Q: The target is an HTH arsR-type domain-containing protein: MSFANTFKALSHPVRREILDLLKMGKMSAGEIADQFELTGATISHHLSVLKQADLVVESREKNFIYYELNTSVLEDMMVWLADLKGSKKDENE

The starting nanobody, numbered sequentially along its chain, is: EVQLVESGGGLVQAGESLRLSCAASGSENRNIAMGWYRQPPGKQREGVAAIRLTGTTDYAESVKGRFAISKANAKNTVYLQMNSLRPEDTAVYYCKVRKGGVDYWGQGTQVTVSS

Modelled complex:
């Protein structure tokens, strides 16, 4: 399996900062847009790219759409990077 | 809906420091974006510093290394530490909060730096 879409999504600094924001809890698109002083359309595009890469998931609460990190994808990526590095130590732990 | 109370302005001599504070009330949401702008005499309002919820800061080039923005999230309060002040820093300083795509501005606090 390839992480091509995941790496593409992570290549943009705004999208990485959006992910950093979501570490603090779920946020609506409007709350995210407020932090960057970018247009809503620009933020919606970035969220769409992150969603297509499965880095964020949508949830619905009180007639609003919220975005949250998909930590499963991040965990899979961490495992892939560790394997790529070749740093699995031959230890009993 | 959001109300802003600024404080800490005044008259100082070049090279001195001031600390501005701005408390946002009327919102319990800690996800609000806060920043500082200034309007020098006879000029348009310009951005000075902003801090995002993550703690990431942005500064105007003219104040980098001299000004520091910080935030006390529990109080919805933002601070601007202004060191090594210069006469060109003379301006009315405004706190700004952006919530729901709407900008809310404080009343402004005068900072005057004499040579």
């Amino acid at each position: 399996m390839s992480f091509a879409n995941t790496f593409k999504a992570l290549s943009h600094p705004v999208r990485r900062e959006i992910l950093d924001l979501l570490k603090m809890g779920k946020m609506s698109a409007g709350e995210i847009a407020d932090q960057f002083e970018l247009t809503g359309a620009t933020i919606s595009h970035h969220l769409s790219v992150l969603k297509q890469a499965d880095l964020v998931v949508e949830s619905r609460e009180k007639n609003f759409i919220y975005y949250e990190l998909n930590t499963s994808v991040l965990e899979d990526m961490m495992v892939w990077l560790a394997d790529l590095k070749g740093s699995k130590k031959d230890e009993n732990e | 809906e959001v109300q802003l109370v600024e404080s800490g302005g005044g008259l100082v001599q070049a090279g001195e420091s001031l600390r501005l504070s701005c408390a946002a009330s009327g919102s319990e949401n800690r996800n609000i974006a806060m920043g500082w702008y200034r309007q020098p005499p006879g000029k348009q309002r310009e951005g000075v510093a902003a801090i995002r919820l993550t703690g990431t800061t942005d500064y105007a080039e003219s104040v980098k290394g001299r000004f520091a923005i910080s935030k006390a999230n529990a109080k919805n309060t933002v601070y601007l530490q202004m060191n090594s002040l210069r006469p060109e820093d003379t301006a009315v300083y405004y706190c700004k909060v952006r919530k729901g795509g709407v900008d809310y501005w404080g009343q402004g606090t005068q900072v005057t730096v004499s040579s």

A: Every structure and every effect on binding here comes from computation, not measurement.

Q: The first step makes N29I in the binder's CDR1, with R98H and G100Y in CDR3. The starting design has no reliable placement on the target, so its contacts are unknown. How does the variant stack up against it?

A: Behind it, by prediction. The mutations add hydrophobic bulk and remove a positive charge, but the variant has no reliable placement either, so contacts cannot explain the loss.

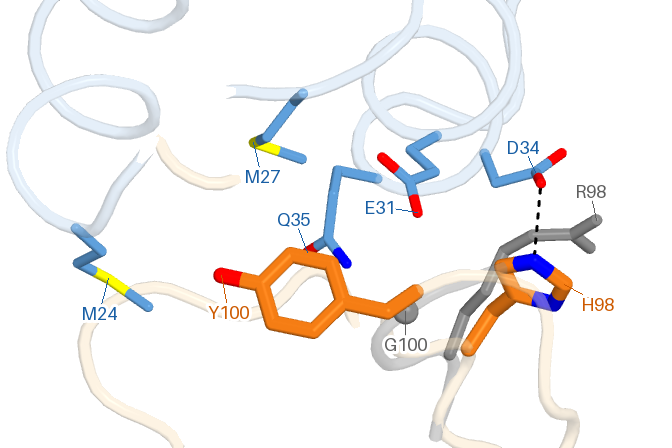
R98H and G100Y near target Met27, Glu31 and Asp34, with the old binder overlaid on the new pose, old side chains gray, new ones orange and target residues blue. Dashes in these pictures mark polar contacts in a single prediction; the text counts only contacts that most of the models share.

Q: Will A33V, T56F and G101A, one in each CDR, let the starting binder engage the target more strongly?

A: No, less strongly, the model says. All three add nonpolar surface, yet no clear binding mode emerges.

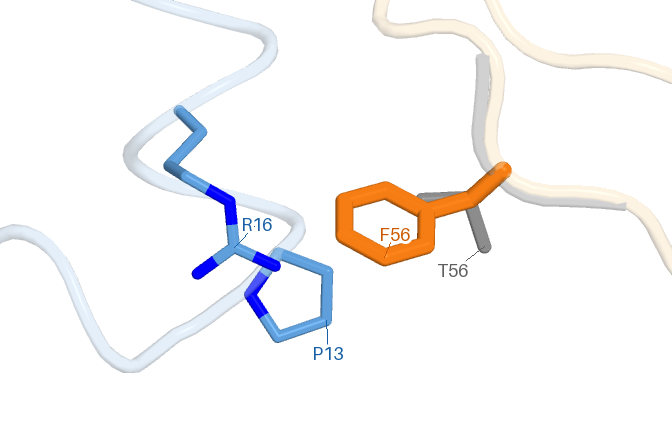
T56F near target Pro13 and Arg16, with the old binder overlaid on the new pose.

Q: After L53I in CDR2 and R98N in CDR3, does the binder bind more or less avidly?

A: Less avidly, the prediction suggests. Isoleucine moves a branch closer to the backbone and asparagine drops a charge, but their effects cannot be separated.

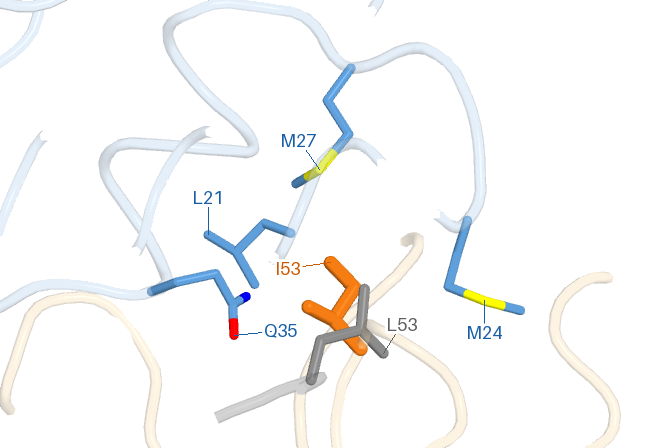
L53I beside target Leu21, Met24, Met27 and Gln35.

Q: With R52V and L53Y, neighbours in CDR2, would the binder hold on more firmly?

A: No, less firmly, as modelled. The loop loses a long, positive side chain and gains an aromatic ring, and its position stays uncertain.

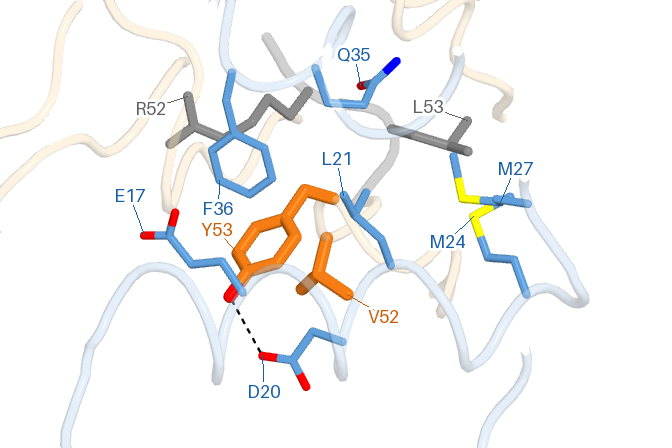
L53Y and R52V near target Glu17, Leu21, Gln35 and Phe36.

Q: True or false: with A33D, T54V and G100D, one per CDR, the binder no longer binds as well as the running best.

A: True, it is predicted to bind less well. Two new aspartates could repel acidic target residues, though no dependable structure supports that guess.

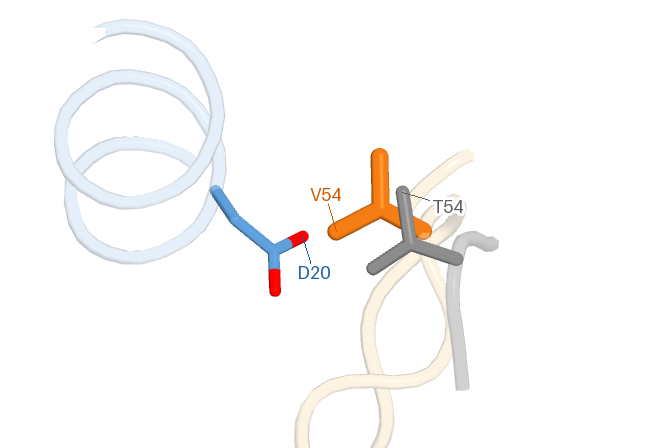
T54V near target Asp20, with the old binder overlaid on the new pose.

Q: How does a variant with N31M and A33N in CDR1 and R52T in CDR2 compare with the running best?

A: It falls behind in computed binding, with no trustworthy contacts to say why. The starting design remains the running best.

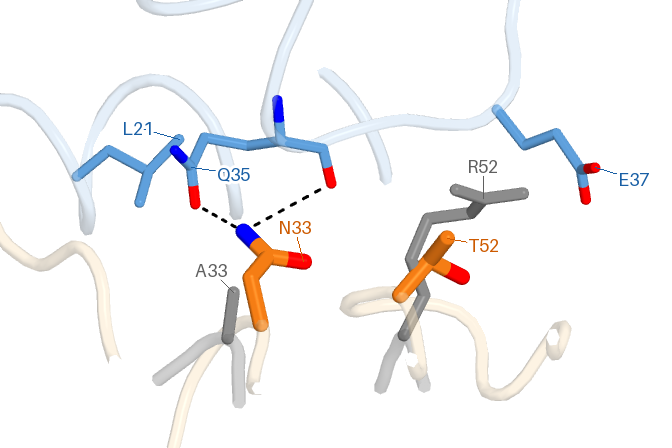
R52T and A33N near target Leu21, Gln35 and Glu37, with the old binder overlaid.

Q: Will I32P in CDR1, plus R98N and G101T in CDR3, strengthen engagement?

A: No, weaker engagement is expected. Adding proline and replacing glycine both restrict the backbone, which may disfavor useful loop shapes.

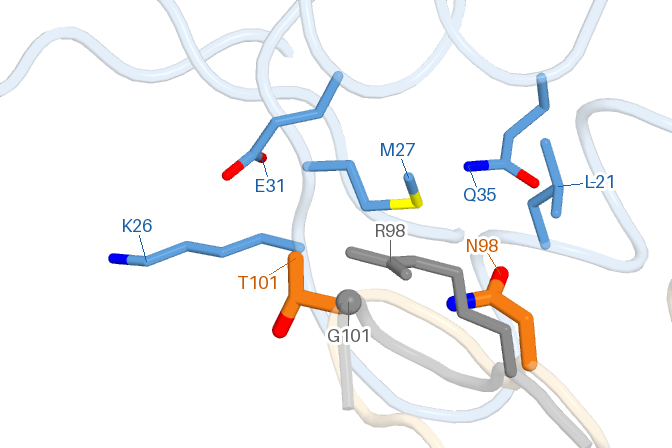
R98N and G101T near target Met27, Glu31 and Gln35, with the old binder overlaid.

Q: After A33Y in CDR1, with R98K and G100Y in CDR3, is binding more or less avid?

A: Apparently neither; predicted binding is about unchanged. Lysine preserves the charge and the tyrosines add large rings, but the docking stays unresolved and nothing is carried forward.

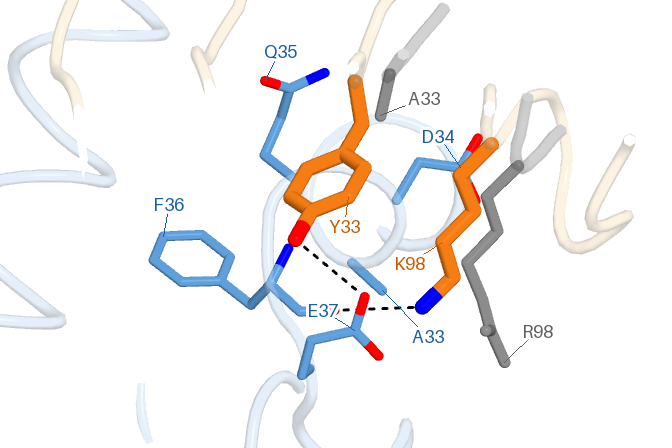
Binder mutations R98K and A33Y beside target Asp34, Gln35 and Glu37.

Q: Would A33L, T54P and G101V, spread over the three CDRs, give a firmer hold?

A: No, the modelled hold is looser. Nonpolar substitutions again fail to settle the binder in one place, and the cause of the decline is unclear.

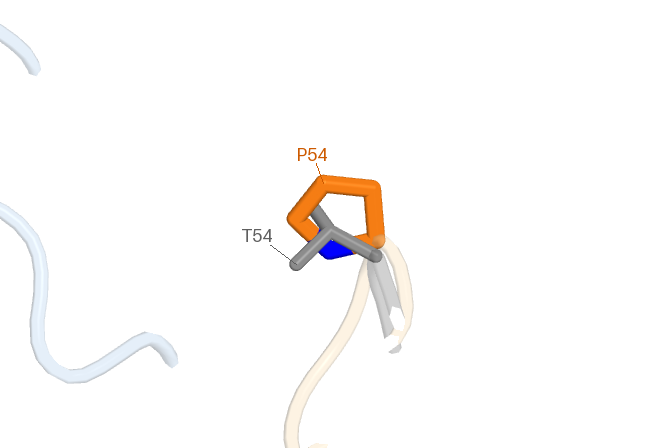
T54P, with the old binder overlaid and no target residue close enough to draw.

Q: True or false: with R52L in CDR2 and K99R in CDR3, binding falls short of the running best.

A: True, by prediction. K99R keeps its charge while R52L removes one, making the latter the likelier suspect, though it is not tested alone.

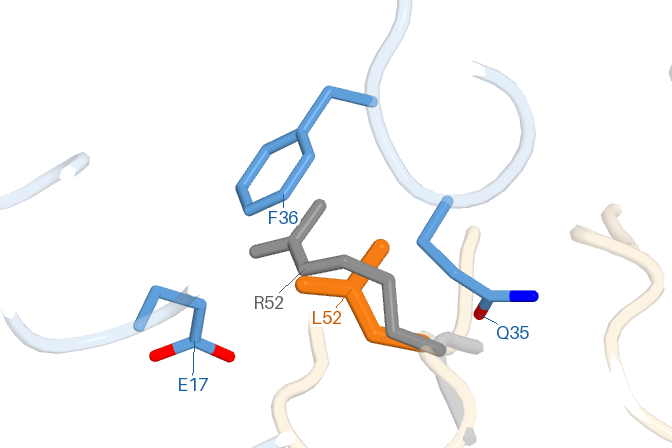
R52L beside target Glu17, Gln35 and Phe36.

Q: Where do I32Q, R52Y and G100I, one in each CDR, leave the binder relative to the running best?

A: Behind it, computationally, and still without a convincing placement. Like the earlier variants lacking binder Arg52, this one loses ground, hinting that the arginine matters.

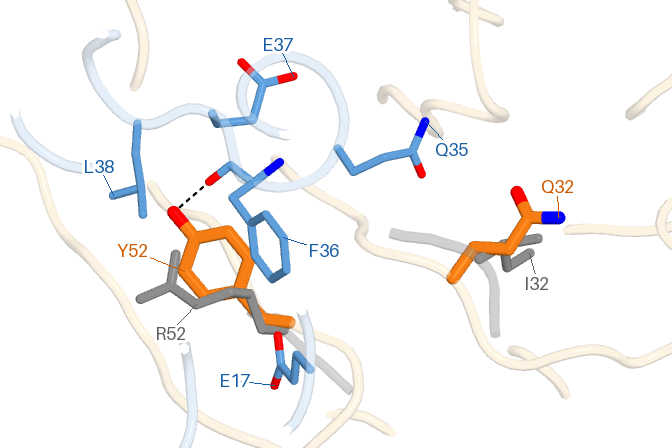
R52Y and I32Q near target Glu17, Gln35 and Phe36, with the old binder overlaid.

Q: Next come I32R in CDR1 and G100N in CDR3, replacing residues with no known contacts. Will the binder engage more strongly?

A: Yes, more strongly in the model, and it now has a credible pose. Binder Arg32 forms a salt bridge with target Asp34, and binder Asn100 makes a backbone hydrogen bond to the same residue. Two loops converging on that aspartate may anchor the binder, though neither mutation can be credited alone. Both enter the new running best.

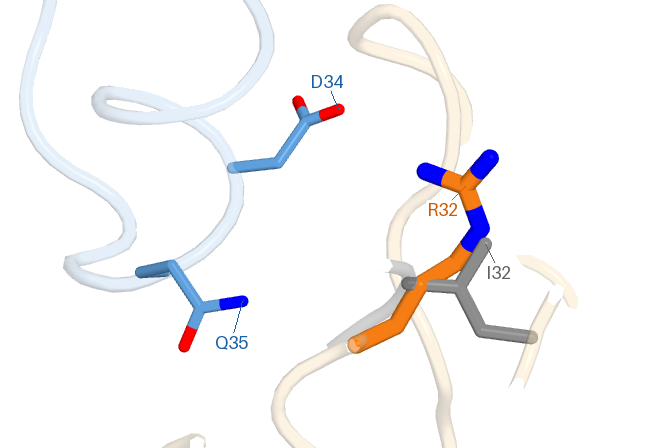
I32R beside target Asp34 and Gln35.

Q: In that design, binder Arg52 forms a salt bridge with target Glu17 and rests against Gln35 and Phe36, while binder Gly101 makes a backbone hydrogen bond to target Asp34. After R52H and G101K, is binding more or less avid?

A: Far less avid, the prediction suggests, and the pose becomes uncertain. Histidine, shorter and mostly neutral, probably cannot sustain the salt bridge, and lysine may distort the backbone at position 101.

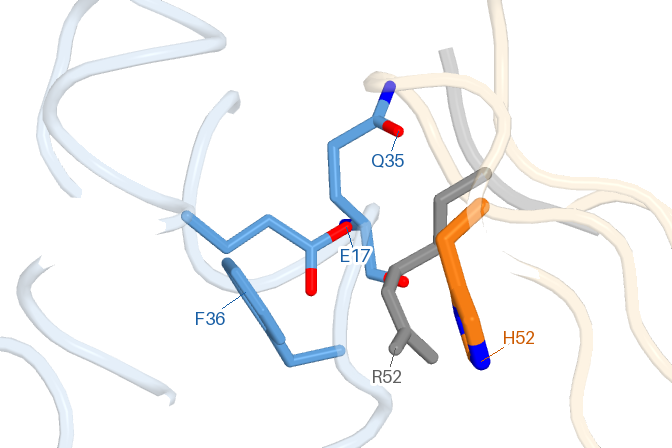
R52H near target Glu17, Gln35 and Phe36, with the variant overlaid on the earlier pose.

Q: In CDR3, Arg98 lies against target Asp34, which also takes the backbone hydrogen bond from binder Asn100. Would R98H and N100R hold the target more firmly?

A: No, much less firmly, as computed, and no dependable contacts remain. An arginine near an acidic residue looks attractive, but moving the charge along the loop may spoil the fit around target Asp34.

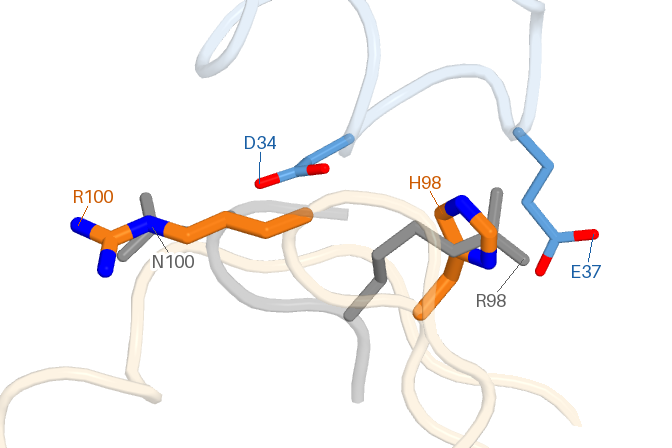
N100R and R98H beside target Asp34 and Glu37.

Q: Now take R98K, K99D and D103E, all in CDR3. Binder Arg98 leans on target Asp34, Lys99 only grazes it, and Asp103 has no consistent target partner. True or false: the variant binds less well than the running best.

A: True, predicted binding drops, and the placement is no longer clear. The loop becomes more negative, but there are no reliable contacts to pin the loss on any one mutation.

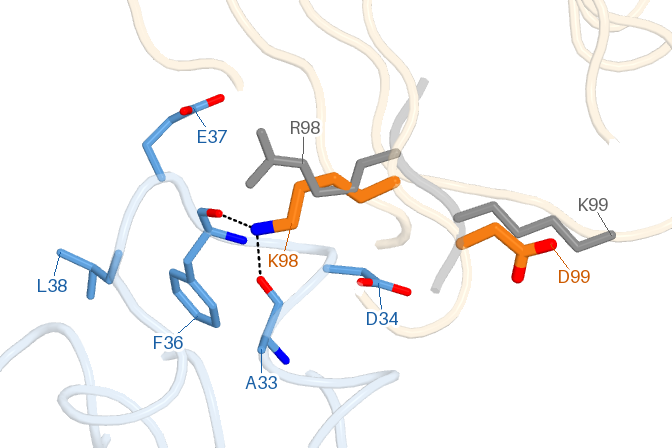
R98K and K99D near target Asp34, Glu37 and Leu38.

Q: In CDR2, Arg52 pairs with target Glu17, and binder Thr54 and Thr56 both hydrogen-bond to it. Thr54 also touches target Asp20 and Leu21. How does the R52V, T54S and T56K variant stack up?

A: Far behind the running best in the model, with no settled pose. Changing all these partners of Glu17 probably dismantles a polar network that the new lysine cannot replace.

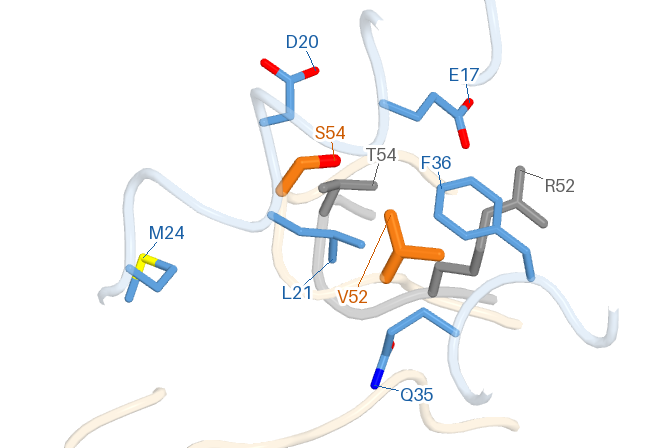
T54S and R52V near target Glu17, Asp20, Leu21 and Phe36.

Q: In CDR3, Lys96 forms a salt bridge with target Glu37, while binder Arg98 rests on target Asp34 and Lys99 brushes it. Will K96Y, R98K and K99D let the binder engage more strongly?

A: Yes, far more strongly by prediction, and all three join the running best. The pose shifts. Binder Tyr96 lies against target Glu37, and binder Lys98 takes over the salt bridge to it while still touching target Asp34. In CDR1, Asn29 gains a hydrogen bond to target Glu31, and binder Asn31 bonds to the backbone of target Lys26 and contacts Met27. There are apparent costs too: binder Arg32 loses its salt bridge, and binder Asp99 sits near the like charge of target Glu31.

R98K and K99D lose ground when combined with D103E, so their value seems to depend on context. Tyr96 may free Glu37 to pair with Lys98, but the two variants also differ at position 103, so its role is not isolated.

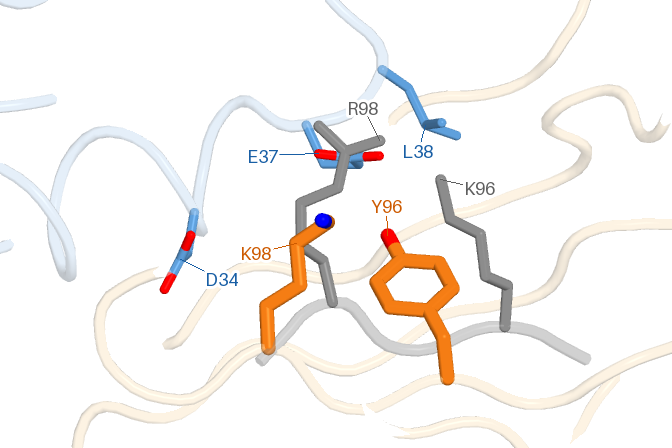
R98K and K96Y beside target Asp34, Glu37 and Leu38.

Q: Binder Arg52 now bridges to target Glu17, bonds to the backbone of Gln35 and touches Phe36. Its CDR2 neighbour Leu53 nestles among target Leu21, Met24, Met27 and Gln35. After R52L and L53F, does the binder bind more or less avidly?

A: Far less avidly, according to the model, which can no longer place it reliably. Leucine cannot supply arginine's polar bonds, and phenylalanine may fit the hydrophobic patch poorly. Neither is kept.

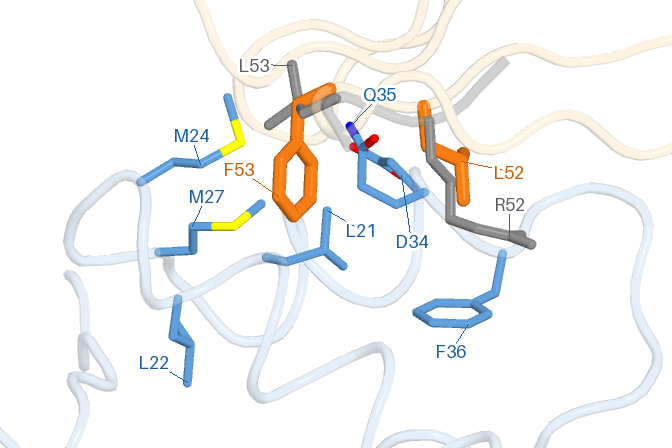
L53F and R52L near target Leu21, Met24, Met27 and Gln35, with the variant overlaid on the earlier pose.

Q: Which design is best overall?

A: The one carrying I32R, K96Y, R98K, K99D and G100N. Its predicted binding is far better than the starting design's, and its interface is modelled with moderate confidence. Its sequence is: EVQLVESGGGLVQAGESLRLSCAASGSENRNRAMGWYRQPPGKQREGVAAIRLTGTTDYAESVKGRFAISKANAKNTVYLQMNSLRPEDTAVYYCYVKDNGVDYWGQGTQVTVSS

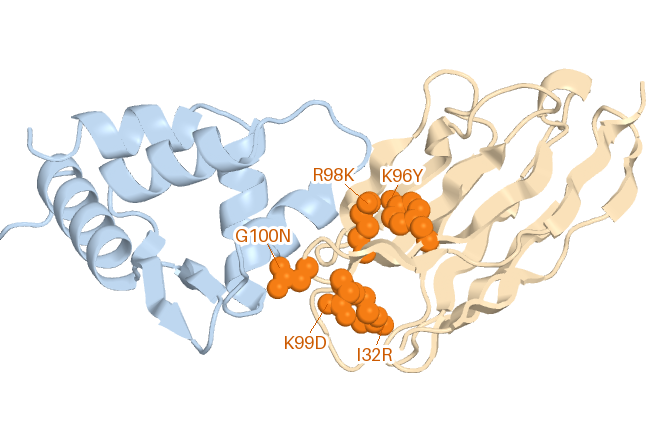
The final complex, with the target pale blue, the binder pale orange and side chains that differ from the start as orange spheres.

Q: What does this target want from a binder?

A: The predictions favor well-placed positive and polar groups against an acidic surface, with modest hydrophobic packing. In CDR2, that means arginine at 52 and a small hydroxyl side chain at 56 for target Glu17, threonine at 54 against target Asp20 and Leu21, and leucine at 53 for the target's Leu21, Met24 and Met27 patch.

Around target Glu37, they favor binder Tyr96, Lys98 and the hydrogen-bonding framework Tyr37. Binder Asn100 and Gly101 offer backbone bonds to target Asp34, with Asn100 also reaching target Ser28. The amides of binder Asn29 and Asn31 suit target Glu31, while binder positions 31, 32 and 53 make backbone bonds to target Gln35.

They disfavor replacing binder Arg52 or Gly101, or scattering nonpolar residues over the loops. Placement appears to matter more than net charge, since the best design tolerates Asp99 beside a glutamate. Because every step combines mutations, each single-position preference remains an inference.